User: The target, a pentapeptide repeat-containing protein, has this sequence: MSYADLSNANLSNADLWNANLKNINLSYANLSHAELGGAILSHADLNNTNLSNAELSWVSCWQDVRGLTIVTVQVDTRRSNNQISYVKEFDIWTTGCFQGTLEELRTSIEKTHKHNEKIRNRYYRVIDFILNEVAE

The starting nanobody, numbered sequentially along its chain, is: QVQLVESGGGLVQAGDSLRLSCAASGRDFDFTPVGWFRQAPGKERERVASIRVNKNRTDYADSVKGRFTISRDNAKRTLYLQMNTLKPEDTAVYYCAAADKGGANYWGQGTQVTVSS

Co-folded model of the target and the binder:
């Protein structure tokens, strides 16, 4: 399935659990109600893809996906997995293994860095930057 | 606030069994999917076993199929991983994972499983 051209495909309700979709062309495809949990979407093209009500649990590395409005900023914690990404079309925030809403992200930051105000403030400044970039 | 807490890890000999538990707190136990991941030193986190509750489907990594069994107990709000015939290759930190229908992912802090030859 990876590297396939599935542009304009009707994959509504498809069971794509754990699917390797690396480099796949899904532009203009219908993936409404599809199960994409754990799928690998690295370098996939999702331009104009219908993902309404799709299950996106445990998908990671959104920053490599094409065709979406994604803002990714590295938080300077001197760690390799310290990026915050926002996927505007799905209102999904990610950092490391976290994926969720903005409110859940703030809670995760408070929990994970409860004893490090400097790191927490750095995350919050990055979040504010991302919010300003997408507010246009 | 959702919390997932793993327990049951430890040091065992090859061939032994262990049962991992993951207790969920802070809200109703209505997650789907739920599952177990593991991460050995220097390796990527990998999926071990999962339940898609809304489809009544279980899935296992090939490396554990036939040896591990995932289950859940709604009354106790607990997810289990029964690990039989353990091998040194199963040595890893095991993480409980859950997702809600809004797409949020929740992870536990992990429990170490070490299998000596």
């Amino acid at each position: 399935m990876s590297y396939a051209d599935l542009s304009n495909a009707n994959l509504s309700n498809a069971d794509l659990w754990n699917a390797n979709l690396k480099n796949i062309n899904l532009s203009y495809a219908n993936l409404s109600h599809a199960e994409l949990g754990g799928a690998i979407l690295s370098h996939a093209d999702l331009n104009n893809t219908n993902l309404s009500n799709a299950e996106l649990s445990w998908v990671s590395c959104w920053q490599d996906v094409r065709g979406l409005t994604i803002v990714t900023v590295q938080v300077d914690t001197r760690r390799s997995n310290n990026q915050i990404s926002y996927v505007k079309e799905f209102d999904i925030w990610t950092t490391g293994c976290f994926q969720g809403t903005l409110e859940e992200l703030r809670t995760s930051i408070e929990k994970t860095h409860k004893h490090n105000e400097k790191i927490r403030n750095r995350y919050y400044r990055v979040i504010d930057f991302i919010l300003n970039e997408v507010a246009e | 606030q959702v919390q997932l807490v793993e327990s049951g890890g430890g040091l065992v000999q090859a061939g032994d069994s262990l049962r991992l538990s993951c207790a969920a707190s802070g809200r109703d136990f209505d997650f789907t999917p739920v599952g177990w991941f593991r991460q050995a030193p220097g390796k990527e986190r990998e999926r071990v076993a999962s339940i898609r509750v809304n489809k009544n489907r279980t899935d296992y990594a090939d490396s554990v199929k036939g040896r591990f069994t995932i289950s859940r107990d709604n009354a106790k709000r607990t997810l289990y991983l029964q690990m039989n015939t353990l091998k040194p290759e199963d040595t890893a930190v095991y993480y409980c994972a859950a997702a809600d229908k809004g797409g949020a992912n929740y992870w536990g802090q992990g429990t170490q499983v070490t299998v000596s030859s």

Where do they meet?

Reply: The site spans target loops bearing Asp15, Trp17, Glu35, Glu55 and Trp58, a strand with Gln99, and a helix with Glu104. All three CDRs and some framework residues face it. The structures here are models, so every effect on binding is a prediction, not a measurement.

User: What does the first trial, Pro33→Lys + Ser50→Gly + Lys55→Ser in the binder, do?

Reply: Computed binding goes down. Originally, CDR1's Pro33 rests against target Trp17, Ser57 and Trp58, while CDR2's Ser50 and Lys55 touch target Trp58 and Glu35, respectively. Lysine may suit that aromatic pocket poorly, but the variant has no reliable placement to inspect. The starting design stays.

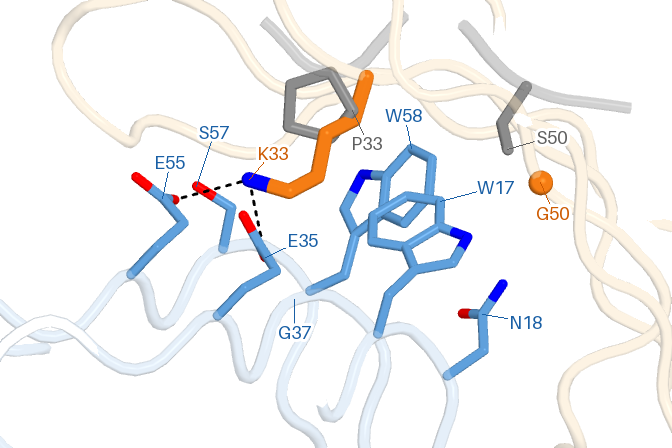
Pro33→Lys and Ser50→Gly near target Trp17, Ser57 and Trp58, with old side chains gray, new ones orange and target residues blue. In every panel, a dashed line is a polar contact in that particular model; the text goes by what most predictions agree on, which may be fewer bonds.

User: What about Val34→Leu + Ala99→Ser + Tyr106→Phe?

Reply: Computed binding holds about level, so nothing is kept. Leu34, like valine, only grazes target Trp58. In CDR3, Ser99 adds hydrogen bonds to target Ser57 and Trp58, while Phe106 lacks the hydroxyl that bonded to target Glu104. Gain and loss may cancel.

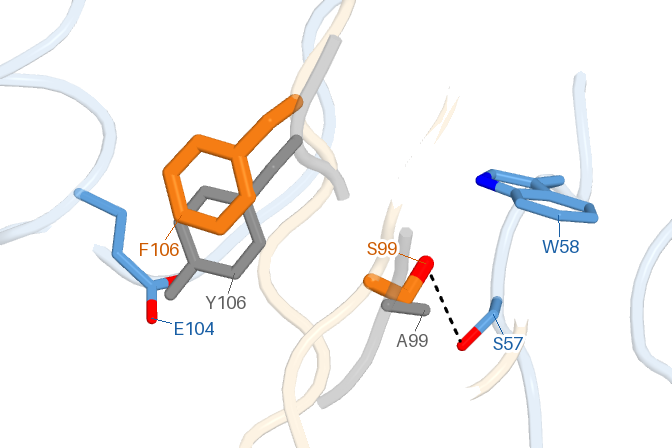
Ala99→Ser and Tyr106→Phe with target Ser57, Trp58 and Glu104.

User: And Pro33→Ala + Lys101→Arg + Gly102→Arg?

Reply: This trial is predicted to strengthen binding. Ala33 still touches target Trp17 and Trp58, though no longer Ser57. Two CDR3 positions without lasting contacts now engage: Arg101 forms a salt bridge with target Glu55, and Arg102 hydrogen-bonds to target Asp91's backbone. Arginine's reach plausibly helps, though no substitution is isolated. This becomes the best design so far.

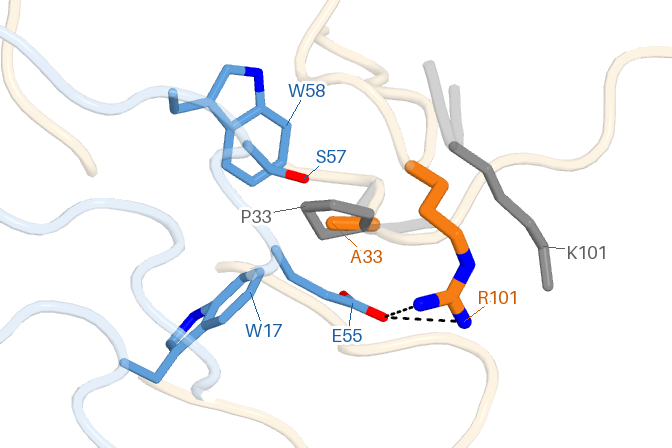
Pro33→Ala and Lys101→Arg with target Trp17, Glu55, Ser57 and Trp58.

User: How does Arg52→Gly + Arg57→Pro + Gly103→Ala fare?

Reply: Computed binding goes down sharply, and the variant is dropped. In CDR2, Arg52 pairs with target Asp15 and Glu35 and lies against Trp17, while Arg57 also pairs with Asp15. Gly103's backbone bonds to target Gln99. No dependable complex emerges, but removing both positive charges from an acidic patch is a likely cause.

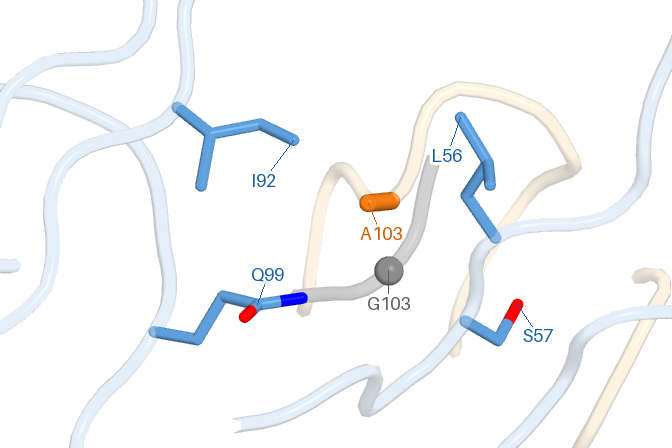
Gly103→Ala with target Leu56, Ser57, Ile92 and Gln99.

User: What happens with Ser50→Glu + Arg52→Asn + Ala98→Pro?

Reply: These are predicted to weaken binding greatly and are discarded. Ser50 and CDR3's Ala98 only brush target Trp58, and the variant's position is uncertain. Asparagine cannot reproduce Arg52's salt bridges, glutamate brings negative charge toward the acidic patch, and proline may distort the loop. Any could contribute.

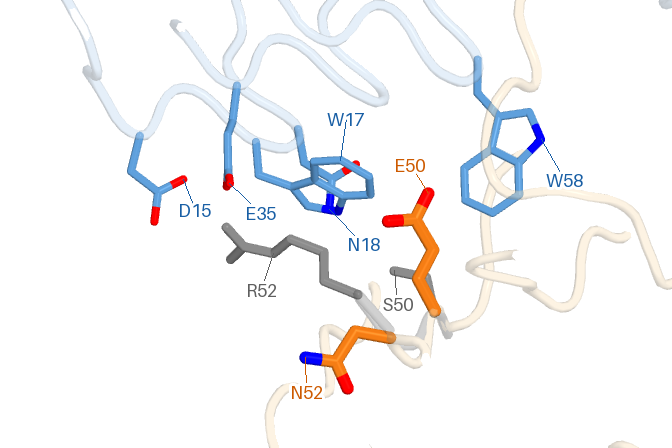
Arg52→Asn and Ser50→Glu, overlaid on the earlier pose, with target Asp15, Trp17, Glu35 and Trp58.

User: And Ala99→Ser + Tyr106→Lys?

Reply: The pair is predicted to boost binding. Ser99 keeps alanine's packing against target Ser57 and Trp58 and adds a hydrogen bond to Trp58's backbone. Lys106 replaces tyrosine's hydrogen bond to target Glu104 with a salt bridge. Binder Arg47 and Ser50 also engage Trp58. Serine appeared earlier without a net gain, hinting that the charge matters, though the background differs. Both substitutions carry forward.

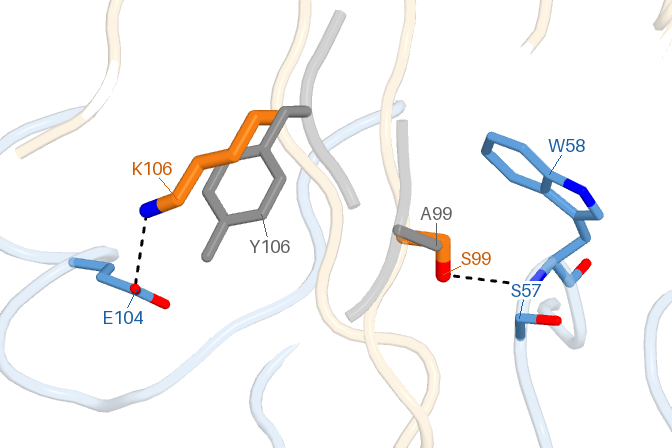
Ala99→Ser and Tyr106→Lys with target Ser57, Trp58 and Glu104.

User: What does Ser50→Met + Ala98→Met do?

Reply: Computed binding goes down, so neither stays. Met50 trades serine's hydrogen bond to target Trp58 for packing, and Met98 remains marginal. Binder Ala33 and Arg47 lose their hold on Trp58, although Trp107 gains one. Extra bulk may disturb the fit around this ring.

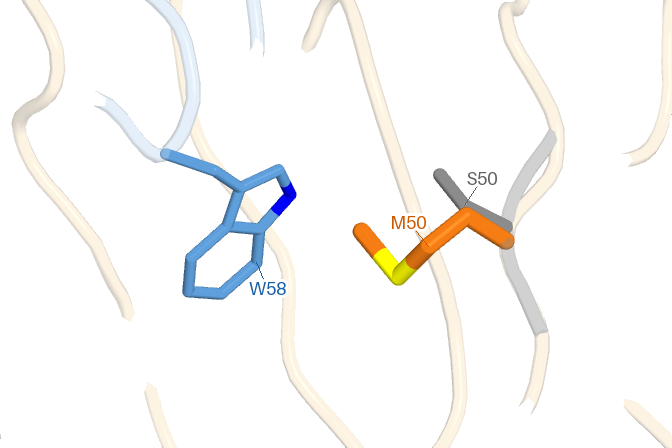
Ser50→Met beside target Trp58.

User: What about Arg102→Ser + Lys106→Tyr?

Reply: This trial is predicted to diminish binding and is set aside. Ser102 loses arginine's hydrogen bonds to the backbone of target Phe90 and Asp91. Tyr106 scarcely reaches target Glu104, leaving binder Asp100 near that like charge. Both losses could matter.

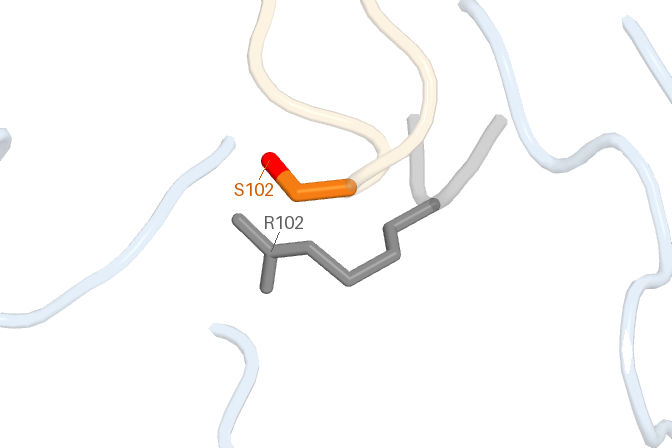
Arg102→Ser, with the old binder overlaid on the new pose and no target residue near enough to draw.

User: And Thr32→Arg + Ser99→Trp?

Reply: Computed binding goes down steeply, and both are rejected. CDR1's Thr32 hydrogen-bonds to target Glu55, and Ser99 fits against target Ser57 and Trp58. The much larger replacements may not fit, though there is no trustworthy model to confirm it.

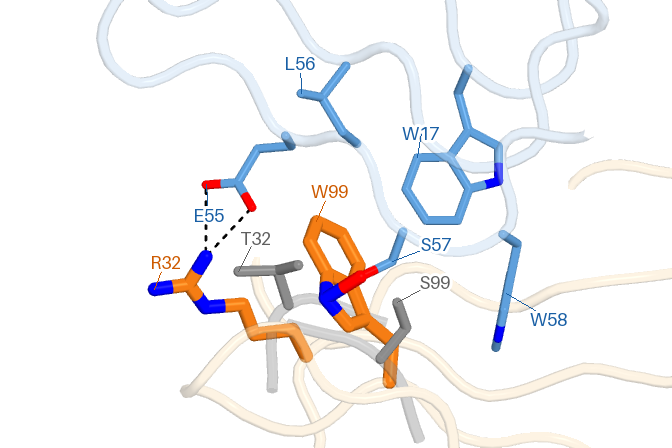
Ser99→Trp and Thr32→Arg with target Trp17, Glu55, Ser57 and Trp58.

User: How about Val34→Ile + Gly35→Asn?

Reply: A large drop in computed binding rules this pair out. Both CDR1 residues originally skim target Trp58. Ile34 loses that touch, while Asn35 presses against the ring. Binder Arg47 and Ser50 lose their Trp58 contacts, and Thr32 stops packing against target Glu55. Filling the space glycine leaves may displace these neighbors.

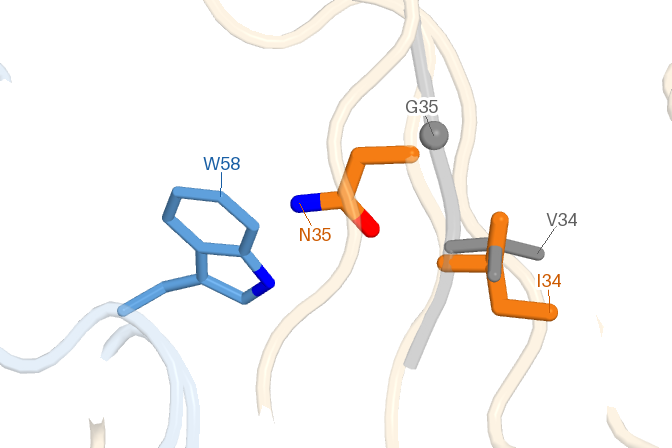
Gly35→Asn and Val34→Ile beside target Trp58.

User: What comes of Ala104→Ile + Asn105→His?

Reply: Computed binding goes up, making this the best design so far. In CDR3, Ile104 packs against target Gly100, which alanine only skims. His105 gives up asparagine's side-chain hydrogen bonds to the target backbone, but keeps the backbone pairing with target Gln99 and adds packing against Trp58. Fuller surface contact may explain the joint gain.

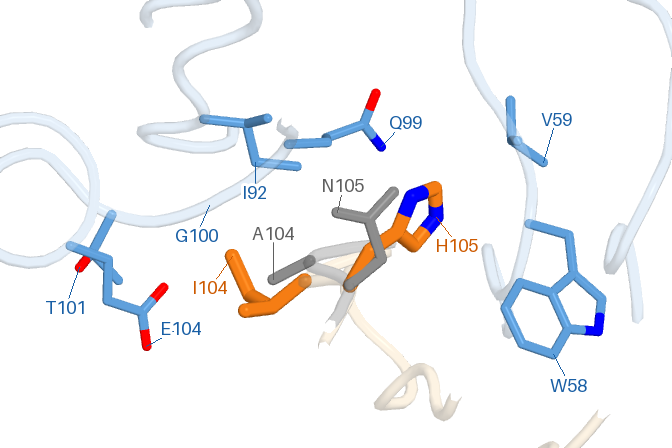
Asn105→His and Ala104→Ile with target Trp58, Gln99, Gly100 and Glu104.

User: And Ala33→Gly + Arg52→Met?

Reply: Together they are predicted to weaken binding severely, so neither is kept. Gly33 loses most of alanine's contact with target Trp58, and binder Arg47 and Ser50 also disengage from it. Met52 touches target Trp17 and Glu35 but cannot form the salt bridge to Asp15, suggesting that packing is no substitute for charge here.

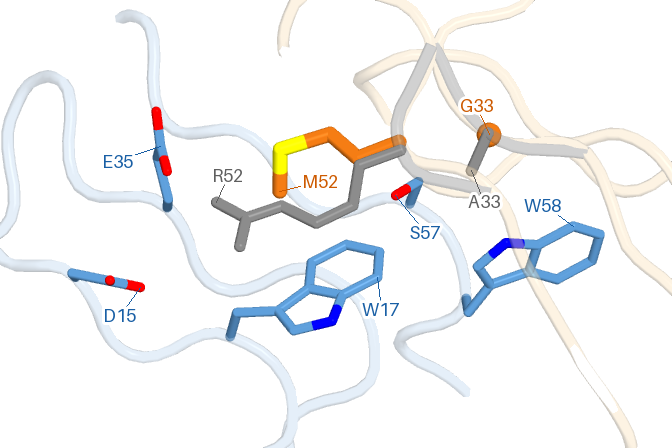
Arg52→Met and Ala33→Gly with target Asp15, Trp17, Glu35 and Trp58.

User: What does Ser50→Gly + Lys55→Arg do?

Reply: Computed binding is essentially unchanged, and the best design so far stands. Gly50 loses the hydrogen bond to target Trp58, while Arg55 preserves the salt bridge to target Glu35 and adds packing. Either serine's bond is dispensable or arginine compensates.

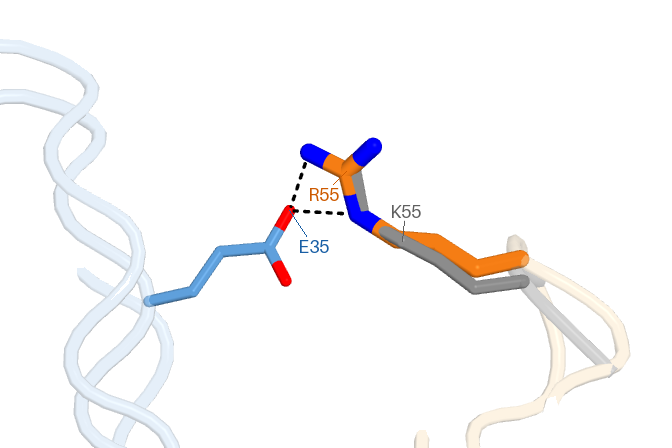
Lys55→Arg beside target Glu35.

User: What about Ser99→Gln + Arg102→Ser?

Reply: They are predicted to diminish binding greatly and are not retained. Ser99 nestles against target Ser57 and Trp58, and Arg102 now leans on target Ile92. The variant cannot be placed reliably, but glutamine may crowd the first spot while serine falls short of the second.

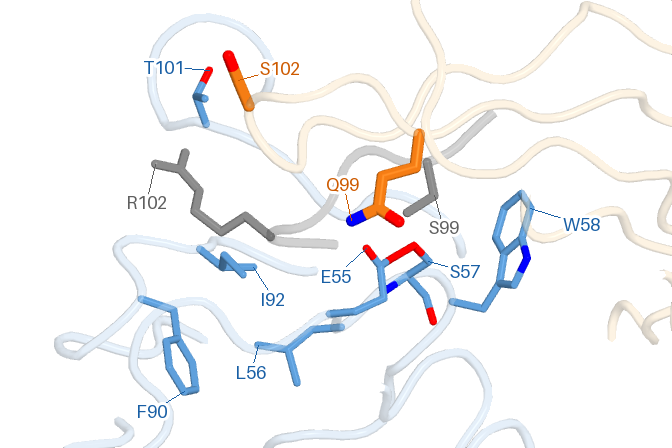
Ser99→Gln and Arg102→Ser, overlaid on the earlier pose, with target Ser57, Trp58, Phe90 and Ile92.

User: And Ala33→Val + Lys106→Arg?

Reply: Computed binding goes down, so both are dropped. Arg106 preserves the salt bridge to target Glu104. Val33 extends alanine's Trp58 contact to target Trp17, Glu55 and Ser57, but binder Arg47 and Ser50 lose Trp58, and Arg45 loses target Cys97. Valine's bulk may shift the binder, though its effect is not isolated.

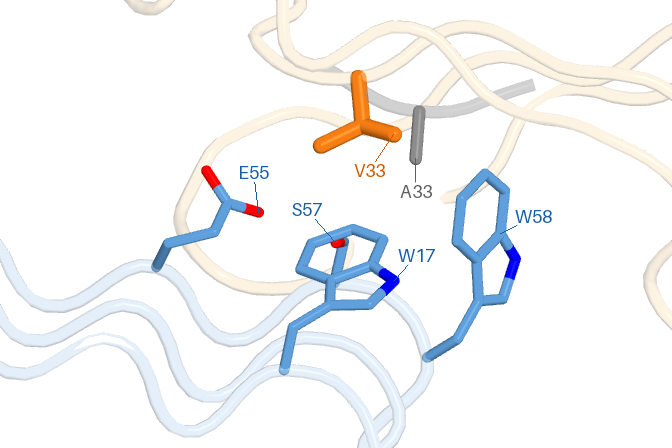
Ala33→Val with target Trp17, Glu55, Ser57 and Trp58.

User: Which design is best overall?

Reply: The one carrying Pro33→Ala + Ala99→Ser + Lys101→Arg + Gly102→Arg + Ala104→Ile + Asn105→His + Tyr106→Lys. It is predicted to bind far more strongly than the start, with a confidently modeled interface.

Its sequence is: QVQLVESGGGLVQAGDSLRLSCAASGRDFDFTAVGWFRQAPGKERERVASIRVNKNRTDYADSVKGRFTISRDNAKRTLYLQMNTLKPEDTAVYYCAASDRRGIHKWGQGTQVTVSS

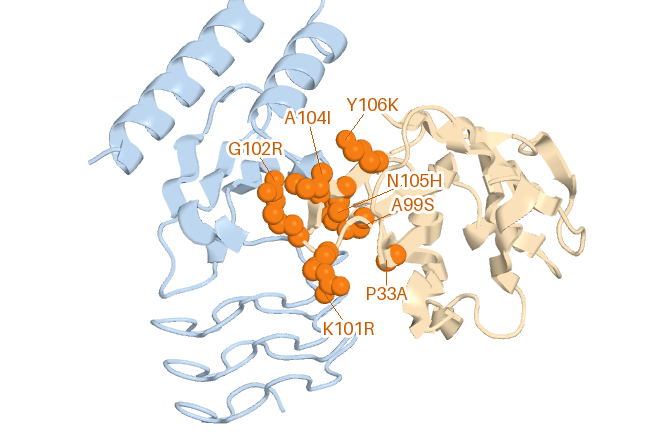
The final complex, with the target pale blue, the binder pale orange and side chains differing from the start as orange spheres.

User: What does this target want from a binder?

Reply: The predictions favor a close fit around target Trp58, with small residues at binder positions 33, 35, 50 and 99, flanked by Phe37, Arg47 and His105. They also favor positive charges facing the target's acids: binder Arg52 and Arg57 at Asp15, lysine or arginine at 55 facing Glu35, Arg101 at Glu55, and Lys106 at Glu104.

Along the target's strands, they favor Arg102 reaching Ile92, Ile104 covering Gly100, and backbone bonds from binder Gly103 and His105 to Gln99. Since substitutions came in groups, individual preferences remain inferences. The clearest things to avoid are removing binder Arg52's charge and crowding target Trp58 with larger side chains at those small positions.